The target is arsenate-mycothiol transferase ArsC1 from Mycobacteriales; the sequence shown may be one domain of it.

Target sequence: MSTPSVLFVCVKNGGKSQMAAGLMRAAAGDTVTVHSAGIKPGTAVNALSAESLLEVGVDITSETPKPVDPQLVRDVDVVVTLGREAHVDEVPGTTFENWDTDEPSERGIDGIERMRLVRDDIAARVADLAIRLTRQHQEIR

Starting binder sequence: SMSKEEKEKIFKILAFIKKYLLHIKKRVKKETKDEKKRKKAKEEIRKLKKALQELKKELNEEEIEKFIAELEEEIEIIEKELLQ

This is the structural model for those sequences.
């Protein structure tokens, strides 16, 4: 019986993937091993992303963007790409999901309001994945 | 039957869901005019509802089922608000 593991990937690993990782640690950090990475990692966590998560008691301010590690892609149970621009070459034995997350800027919503909507979209998806990973852990036993 | 440790892990996920239902509820009440935001809230709620129903069916644990029923009541309130 192994602890399920997930790698969240976006382009810069400063926003969506960090938010997903922080929310998953809050939901299921005792059950699921959580990682995040970026295809083209930036220099820092997005300030609005960090602010939006602090509003719900999740702290990602000490996180640092990092590149995708090919060994980690092979080692985790699930890789989740967030948005349509983050691509990870699929490997056997790892499950791949894409979350086509909401982009409120396309309808004129910006700033912290945009980030709150992105956060809540990701939170719903994280909750669903946390349940699925927990169910799979129970079924395997 | 589930161990105490396994039940606690499930309750942590359910508590996370409860917290986010409260945030969605506040958002829906605050933004009653924006049809696109309401449609997104409906999608979020539908995903949570489906996940909870699947979990309830698989676990067959009375304490967990009672907590899920509580969350389903909150979801119903939000759904009714979204229809207005």
């Amino acid at each position: 019986m192994s602890t399920p593991s997930v790698l969240f990937v976006c382009v810069k690993n400063g926003g969506k993937s960090q938010m997903a990782a922080g929310l998953m640690r809050a939901a299921a950090g005792d059950t699921v091993t959580v990682h995040s990475a970026g295809i083209k990692p930036g220099t820092a966590v997005n300030a609005l992303s960090a602010e939006s998560l602090l509003e719900v008691g999740v702290d990602i301010t000490s996180e640092t963007p990092k590149p995708v590690d090919p060994q980690l892609v092979r080692d985790v149970d699930v890789v989740v790409t967030l948005g349509r621009e983050a691509h990870v070459d699929e490997v056997p034995g790892t499950t791949f999901e894409n979350w086509d997350t909401d982009e409120p800027s396309e309808r004129g919503i910006d700033g912290i309001e945009r980030m709150r909507l992105v956060r809540d979209d990701i939170a719903a998806r994280v909750a669903d994945l946390a349940i699925r990973l927990t169910r799979q852990h129970q079924e395997i036993r | 039957s589930m161990s105490k440790e396994e039940k606690e892990k499930i309750f942590k996920i359910l508590a996370f869901i409860k917290k986010y239902l409260l945030h969605i509820k506040k958002r829906v009440k605050k933004e009653t005019k924006d049809e696109k935001k309401r449609k997104k809230a409906k999608e979020e709620i539908r995903k949570l509802k489906k996940a909870l129903q699947e979990l309830k069916k698989e676990l067959n644990e009375e304490e967990i089922e009672k907590f899920i029923a509580e969350l389903e009541e909150e979801i119903e309130i939000i759904e009714k608000e979204l229809l207005q």

Every structure and binding effect described here is a computer prediction; none has been measured in a laboratory.

## Trial 1: E44P

Q: The starting binder is the first current lead. Its E44 sits in helix 2, facing the target. What does the mutation E44P do?

A: The mutant is level with the current lead by the score, so the lead stays as it is. In the lead, the binder's E44 rests against the target's D120 and A124, with its negative charge near that of D121. P44 keeps only the contact with A124. Elsewhere, the binder's H23 picks up a hydrogen bond to R119. Shedding a negative charge beside an acidic residue may offset the lost contact with D120.

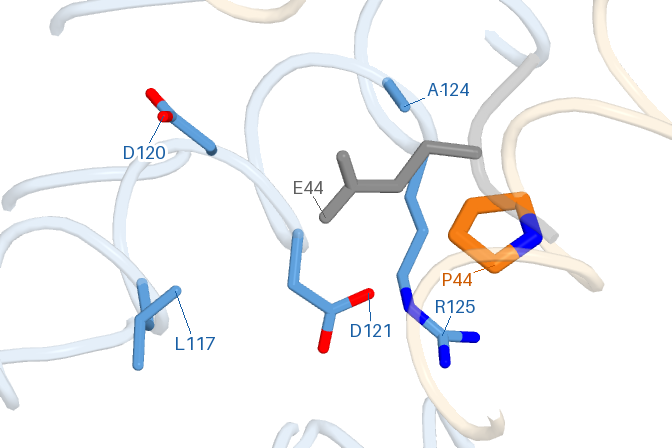
Close-up of E44P, with the old side chain in gray, the new one in orange and the target's L117, D120, D121, A124 and R125 in blue. Each close-up shows one of several predicted models, with close polar atoms joined by dashes; a bond that most other predictions lack is treated as absent in the text.

## Trial 2: K12L + K19E

Q: Two lysines in helix 1 change together, K12 to leucine and K19 to glutamate. How does the double mutant compare?

A: It is far inferior by the score, and the lead is kept. K12 had formed a salt bridge with the target's D30 while lying against A27; L12 touches A27 and A28 but has no charge to offer D30. K19 had made a hydrogen bond to the backbone of V56, and E19 finds no lasting partner. The binder's Y20 also leaves L23 and V56. The loss of both positive charges probably matters, though the pair does not show which mutation costs more.

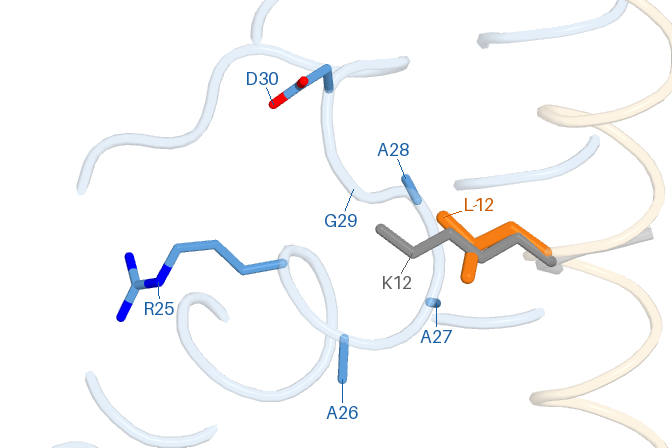
Close-up of K12L, with the target's R25, A26, A27, A28, G29 and D30.

## Trial 3: E44S + E58D

Q: Both mutations fall in helix 2: E44 becomes serine, and E58 becomes aspartate, which is one carbon shorter. What follows?

A: By the score the mutant is neither superior nor inferior, so nothing is carried forward. S44 only grazes D120, D121 and A124. E58 had paired its charge with the target's R135, whereas D58 merely brushes that residue. Around them, K37 gains contact with E113 and A51 with D128, while Y20 lets go of L23 and V56. The shorter side chains plausibly reach less, with the new contacts making up for it, but the two effects cannot be separated.

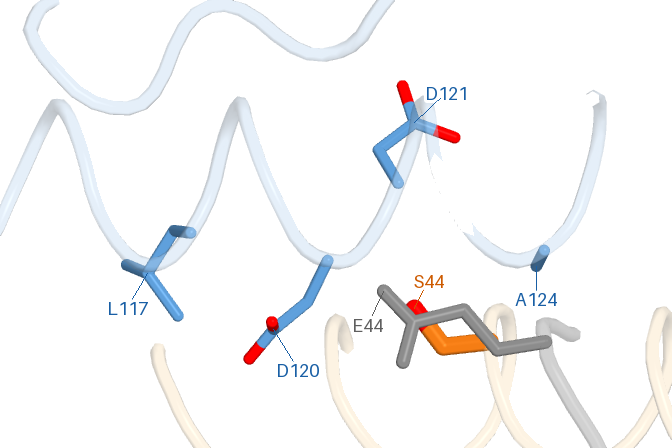
Close-up of E44S, with the target's L117, D120, D121 and A124.

## Trial 4: K9H

Q: K9, in helix 1, lies against the target's T31. What if it becomes histidine?

A: The K9H mutant is inferior by the score, and the current lead does not change. The listed contacts do not explain why: H9 touches T31 just as K9 did, and no other contact is seen to change. One possibility is that histidine, which is often uncharged near neutral pH, gives up a useful positive charge.

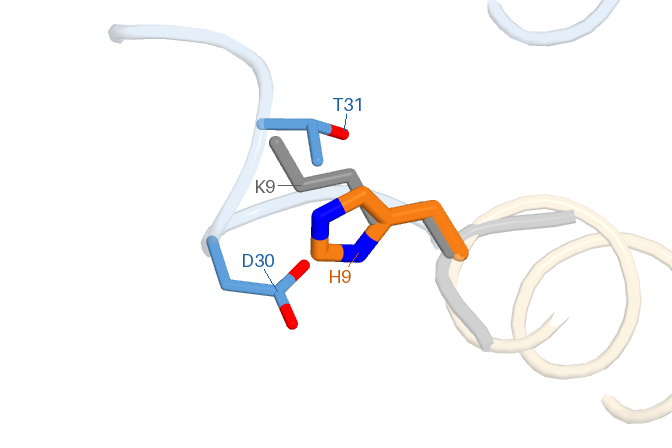
Close-up of K9H, with the target's D30 and T31.

## Trial 5: A51R + L52G

Q: Neighbouring residues in helix 2 change at once, A51 to arginine and L52 to glycine. Does the new charge help?

A: The double mutant is far inferior by the score, so the lead stands. R51 does form a salt bridge with the target's D128, which A51 had only grazed. L52 had lightly touched I131, and G52 has no steady contact. The whole binder also shifts in its predicted position: I13 loses T134, F16 loses V126, and K19 loses its hydrogen bond to the backbone of V56. Glycine tends to loosen helices, which may contribute, but the two mutations are not tested apart.

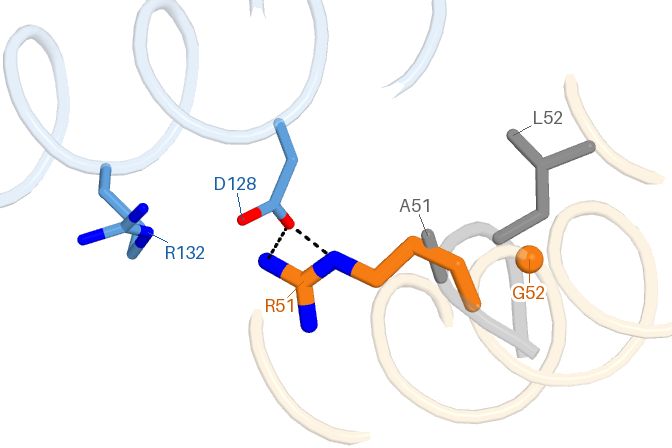
Close-up of A51R + L52G, with the old binder laid onto the new pose and the target's D128 and R132 shown.

## Trial 6: E6W

Q: E6 sits near the start of helix 1 and pairs with a target arginine. What happens when it becomes tryptophan?

A: By the score, this mutant is inferior and is not kept. E6 had formed a salt bridge with the target's R141; W6 rests against Q138 instead. Further away, Y20 loses L23 and V56, and K40 loses its salt bridge with D102. A likely reason is that tryptophan, though large, has no negative charge to pair with an arginine.

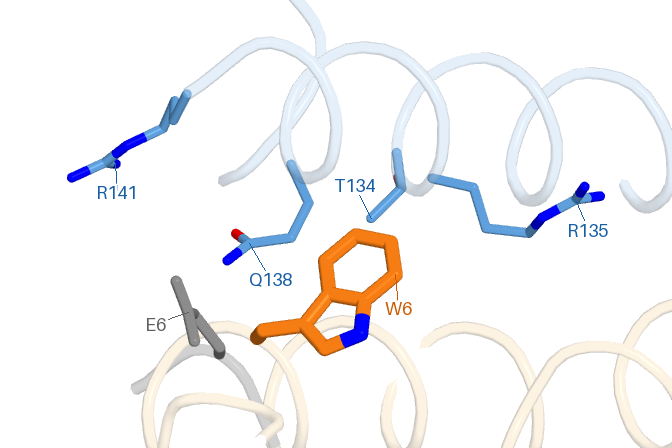
Close-up of E6W, with the target's T134, R135, Q138 and R141.

## Trial 7: K9F

Q: Position 9 again, this time with a large aromatic side chain. How does K9F fare?

A: It proves far inferior by the score, leaving the lead in place. This happens even though F9 touches more of the target than K9 did, reaching A28 and T134 as well as T31. Meanwhile the binder's K12 loses its salt bridge with D30, and I13 loses T134. The bulk of phenylalanine may gain local contact at the expense of its neighbours.

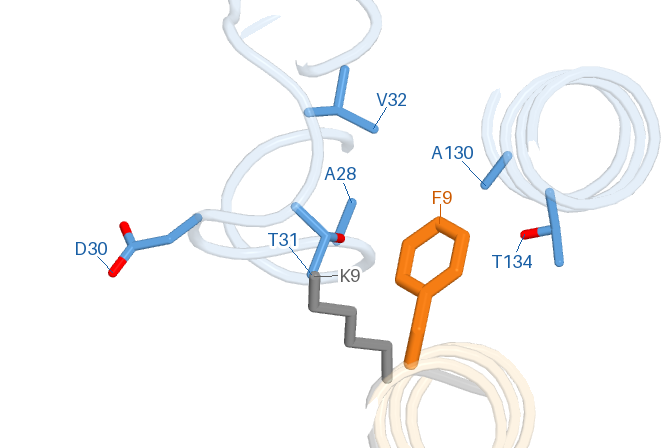
Close-up of K9F, with the target's A28, D30, T31, V32, A130 and T134.

## Trial 8: F16M + R27P

Q: Helix 1 takes two mutations: F16, set among target alanines, becomes methionine, and R27, paired with D120, becomes proline. What is the result?

A: The mutant is far inferior by the score, and the lead remains. The prediction settles on no reliable placement for this binder, so there are no new contacts to read. What is at stake is clear from the lead: F16 touches L23, A26, A27, A123, V126 and A127, while R27 lies against L117 and forms a salt bridge with D120. Proline often disrupts a helix and may do so here, but the pair does not isolate its effect.

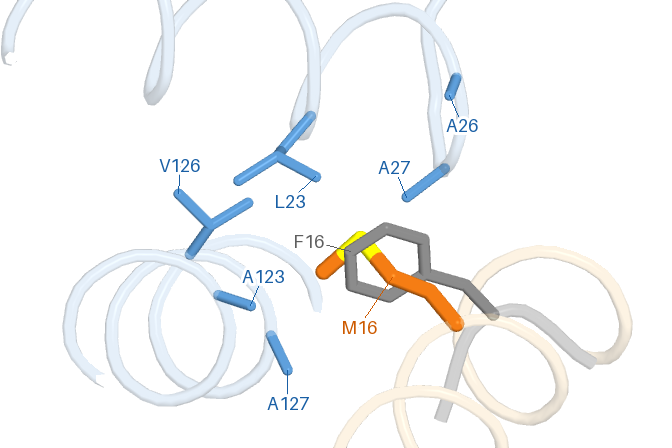
Close-up of F16M, with the target's L23, A26, A27, A123, V126 and A127.

## Trial 9: Y20M

Q: Y20, in helix 1, touches the target's L23, V56 and A123. What does swapping its ring for methionine do?

A: The Y20M mutant is superior by the score and becomes the current lead. M20 keeps V56 and A123 but gives up L23, while the binder's A51 gains contact with D128. The count of contacts hardly changes, so the reason is uncertain; a flexible, nonpolar side chain may simply suit V56 and A123 better than one carrying a hydroxyl.

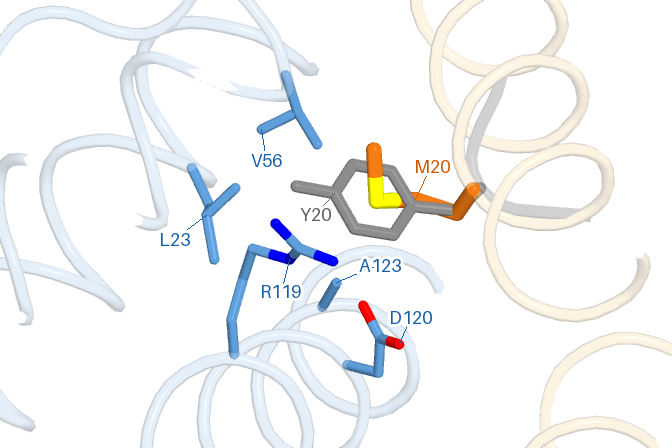
Close-up of Y20M, with the target's L23, V56, R119, D120 and A123.

## Trial 10: K12R

Q: In the lead carrying M20, K12 lies against the target's A27. Does arginine do better there?

A: The two come out level by the score, so K12 is retained. R12 looks busier: it makes hydrogen bonds to the backbone of R25 and A26, and touches A27, A28 and G29. Arginine is longer and keeps the positive charge, which may explain the wider reach, yet these extra contacts bring no predicted advantage here.

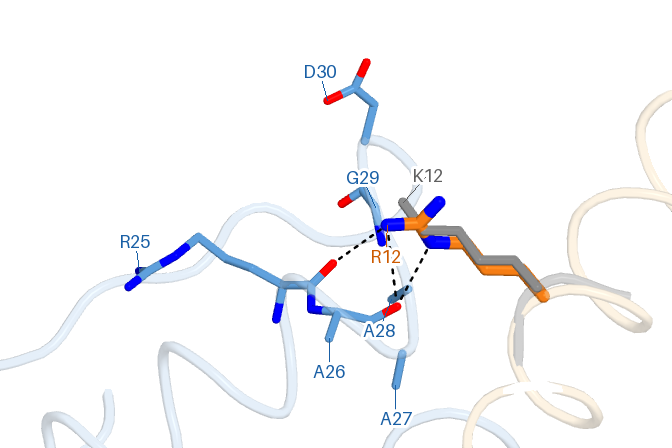
Close-up of K12R, with the target's R25, A26, A27, A28, G29 and D30.

## Trial 11: E44P

Q: The mutation from the first trial returns, now in the lead that carries M20. Is the outcome the same?

A: This time the mutant is superior by the score, and P44 joins M20 in the current lead. E44 had touched D120, D121 and A124 and made a hydrogen bond to the backbone of D121, but its charge sat near that of D120. P44 keeps only D120. Elsewhere, E6 forms a salt bridge with R135 and K9 reaches T134, while F16 loses V126. Relief from repulsion between negative charges is a plausible reason, and the different result suggests that the rest of the binder matters too.

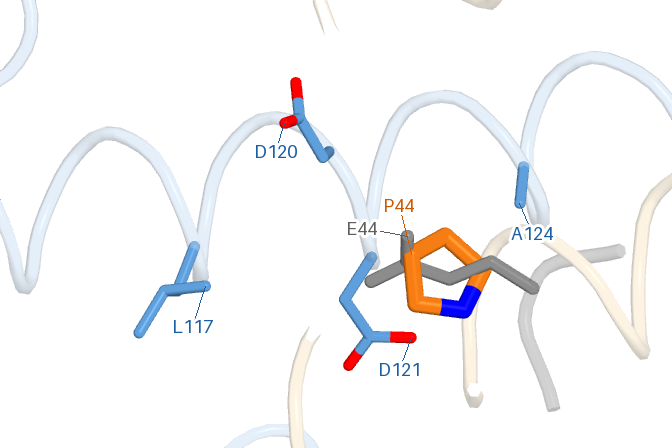
Close-up of E44P in the later lead, with the target's L117, D120, D121 and A124.

## Trial 12: F16M

Q: F16 now changes to methionine on its own. How much does the ring matter?

A: Without it, the mutant is inferior by the score, and F16 stays. F16 touches L23, A26, A27, A123 and A127 on the target; M16 holds on to A26 and A27 alone. The binder shifts in its predicted position, E6 trades its salt bridge with R135 for one with R141, and K9 loses T134. The slimmer methionine probably fills this nonpolar site less well.

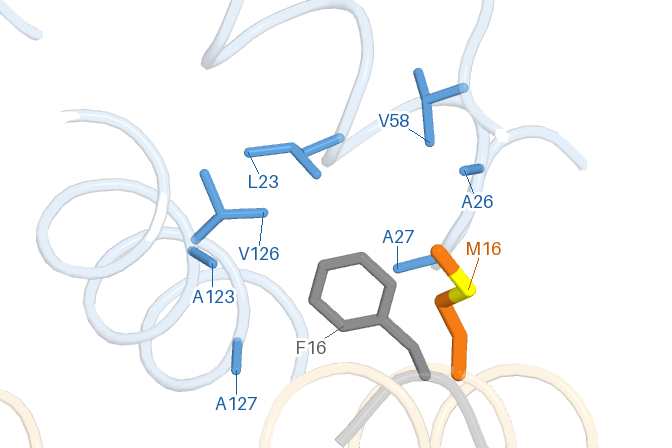
Close-up of F16M, with the target's L23, A26, A27, V58, A123, V126 and A127.

## Trial 13: F16I

Q: Would isoleucine, nonpolar but branched and smaller than phenylalanine, serve at position 16?

A: It too is inferior by the score, so the lead is unchanged. I16 retains A26 and A27 but loses L23, A123 and A127. Again the binder shifts: M20 gains L23 and I17 gains I131, while E6 loses its salt bridge with R135 and K9 loses both T31 and T134. Being nonpolar seems not to be enough here; the size of the aromatic ring likely counts.

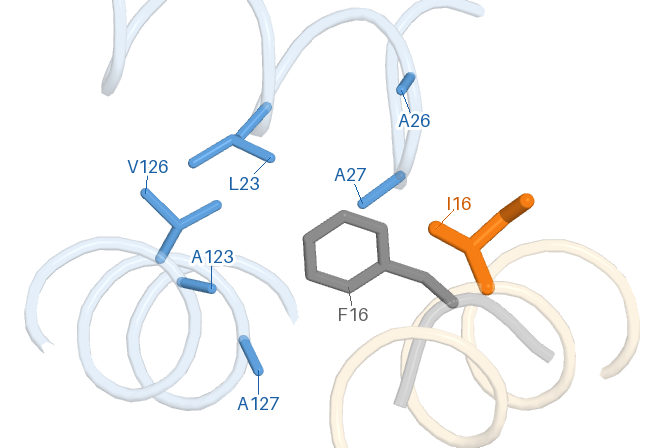
Close-up of F16I, with the target's L23, A26, A27, A123, V126 and A127.

## Trial 14: K12R + L48F

Q: K12R comes back, joined by L48F in helix 2, where L48 touches the target's A124. What does the pair do?

A: Together they are superior by the score, and both enter the current lead beside M20 and P44. K12 had only skimmed A27; R12 makes a hydrogen bond to the backbone of A26 and rests against A27 and A28. F48 extends the old contact with A124 to A123 and A127. The larger nonpolar ring may account for much of the gain, since K12R alone was level in an earlier lead, but L48F is never tested by itself.

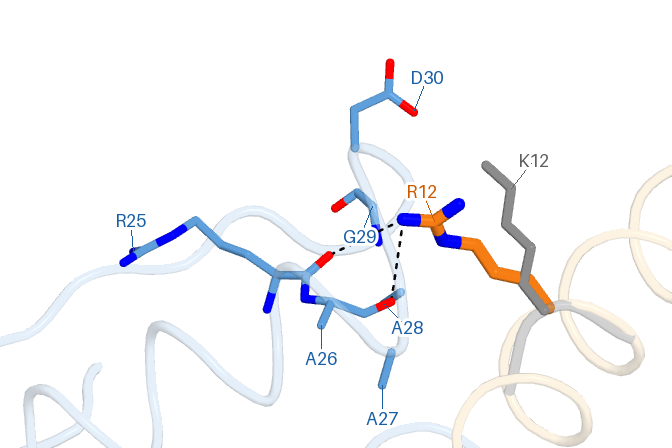
Close-up of K12R in the later lead, with the target's R25, A26, A27, A28, G29 and D30.

## Trial 15: K9R

Q: K9 now touches both T31 and T134. Does it matter if another positively charged residue, arginine, takes its place?

A: Hardly: the mutant is level by the score, and K9 is kept. R9 touches the same two threonines, and the only listed loss is E6's contact with the side of R135. Keeping a long, positively charged side chain probably explains the small effect.

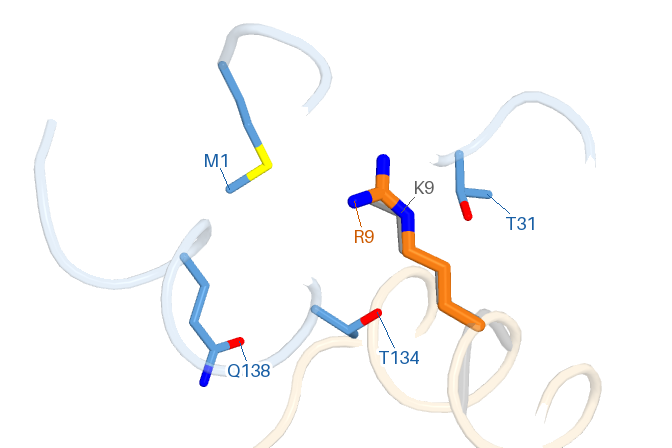
Close-up of K9R, with the target's M1, T31, T134 and Q138.

## Trial 16: R27Q + F48K

Q: R27 in helix 1 becomes glutamine, and F48 in helix 2 becomes lysine. What happens to the lead?

A: The double mutant is far inferior by the score and is dropped. R27 had formed a salt bridge with the target's D120, despite lying near the positive R119; Q27 only grazes R116. K48 keeps A124 but loses A123 and A127. The binder's K40 also loses L117, and K47 loses A124. A neutral side chain at 27 and a charged one among alanines at 48 both look unfavorable, though their shares cannot be told apart.

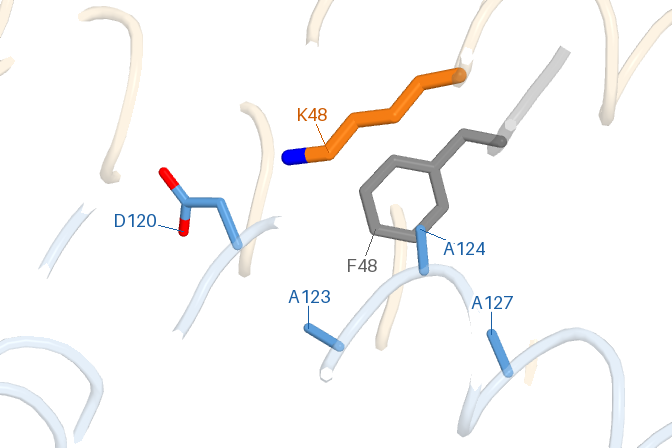
Close-up of F48K, with the target's D120, A123, A124 and A127.

## Trial 17: K37L

Q: K37, in helix 2, forms a salt bridge with the target's E113. Is leucine a poor substitute?

A: Not by the score, which puts the mutant level with the lead; K37 remains. L37 gives up the salt bridge but lies against I109 and E113. The new nonpolar contact with I109 may balance the lost pairing of charges.

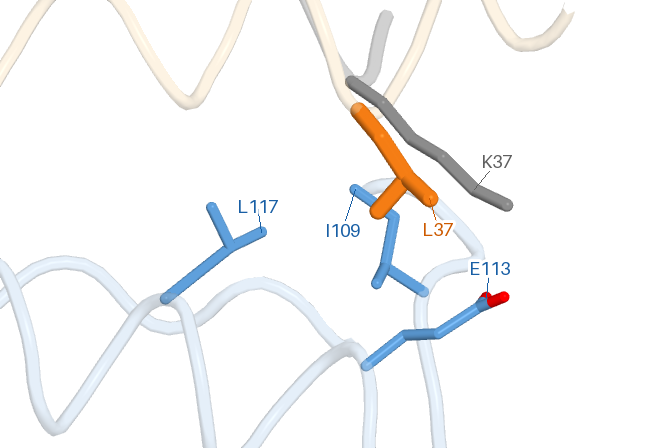
Close-up of K37L, with the target's I109, E113 and L117.

## Trial 18: K40A

Q: K40, also in helix 2, pairs with the target's D102 and touches R107 and L117. What if it is cut back to alanine?

A: The score shows no real difference, and the lead keeps K40. A40 still touches L117 but loses the salt bridge with D102 and the contact with R107. Since K40 also sat near the positive charge of R107, relief from that repulsion may offset what is lost.

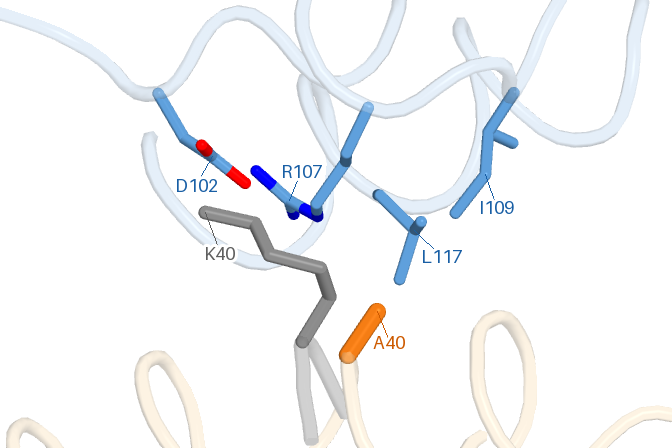
Close-up of K40A, with the target's D102, R107, I109 and L117.

## Trial 19: I64V

Q: I64 lies in helix 3, away from the target. Does trimming it to valine change anything?

A: The mutant is level by the score, so I64 stays. Neither side chain has a steady contact with the target, which fits the small effect of so mild a change.

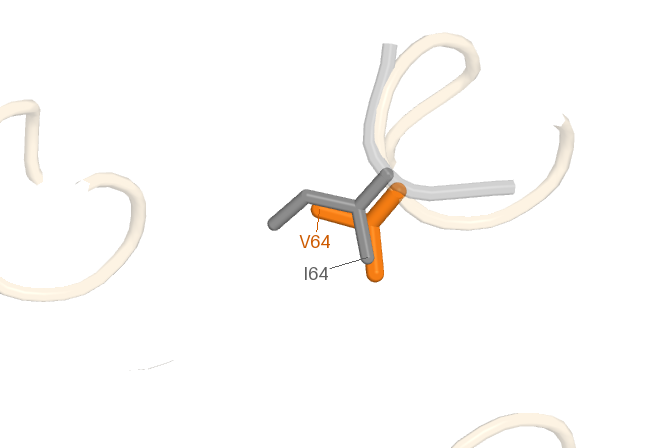
Close-up of I64V, where no target residue is close enough to be drawn.

## The final design

Q: Which design is best overall?

A: It is the lead set in trial 14, which carries K12R, Y20M, E44P and L48F. It is far superior to the starting binder by the score, and its predicted interface is confident.

Final binder sequence: SMSKEEKEKIFRILAFIKKMLLHIKKRVKKETKDEKKRKKAKEPIRKFKKALQELKKELNEEEIEKFIAELEEEIEIIEKELLQ

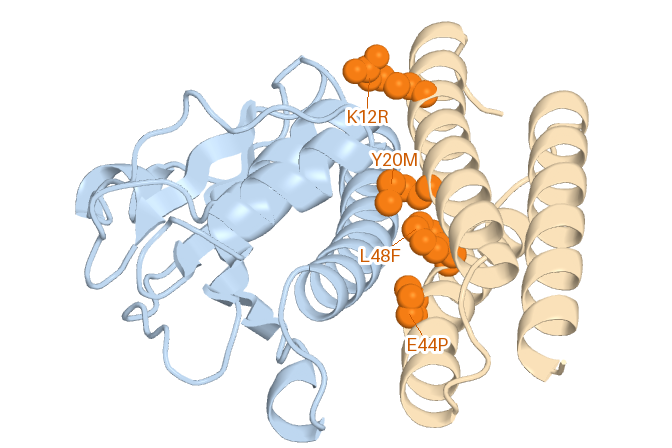
The whole final complex, with the target in pale blue, the binder in pale orange and the side chains that differ from the start as orange spheres.

## What this target wants from a binder

Q: Which positions carry the interface, and what does each need?

A: The predictions favor a nonpolar core facing the target's alanine-rich helices. Position 16 needs phenylalanine: methionine and isoleucine are each inferior alone. Position 48 seems to want a large nonpolar side chain, though L48F and F48K were both tested alongside other mutations. At position 20, methionine is favored over tyrosine beside V56 and A123.

Around that core, charge should complement the target. Position 12 accepts lysine or arginine, and position 9 does too, while histidine and phenylalanine are inferior at 9. Glutamate at position 6 suits the target's R135 and R141 better than tryptophan does. R27, opposite D120, and K19, at the backbone of V56, look worth keeping, but their replacements were only tried in pairs.

Q: What is best avoided, and where is there freedom?

A: A negative charge at position 44, near D120 and D121, is best avoided in the later lead, where proline is superior, although the same mutation was level at the start. The predictions also disfavor K12L with K19E, and A51R with L52G, without showing which partner is at fault. More contact is not a reliable guide, as K9F shows. Positions 37 and 40 tolerate the single changes tried, despite losing salt bridges, and position 64 tolerates valine.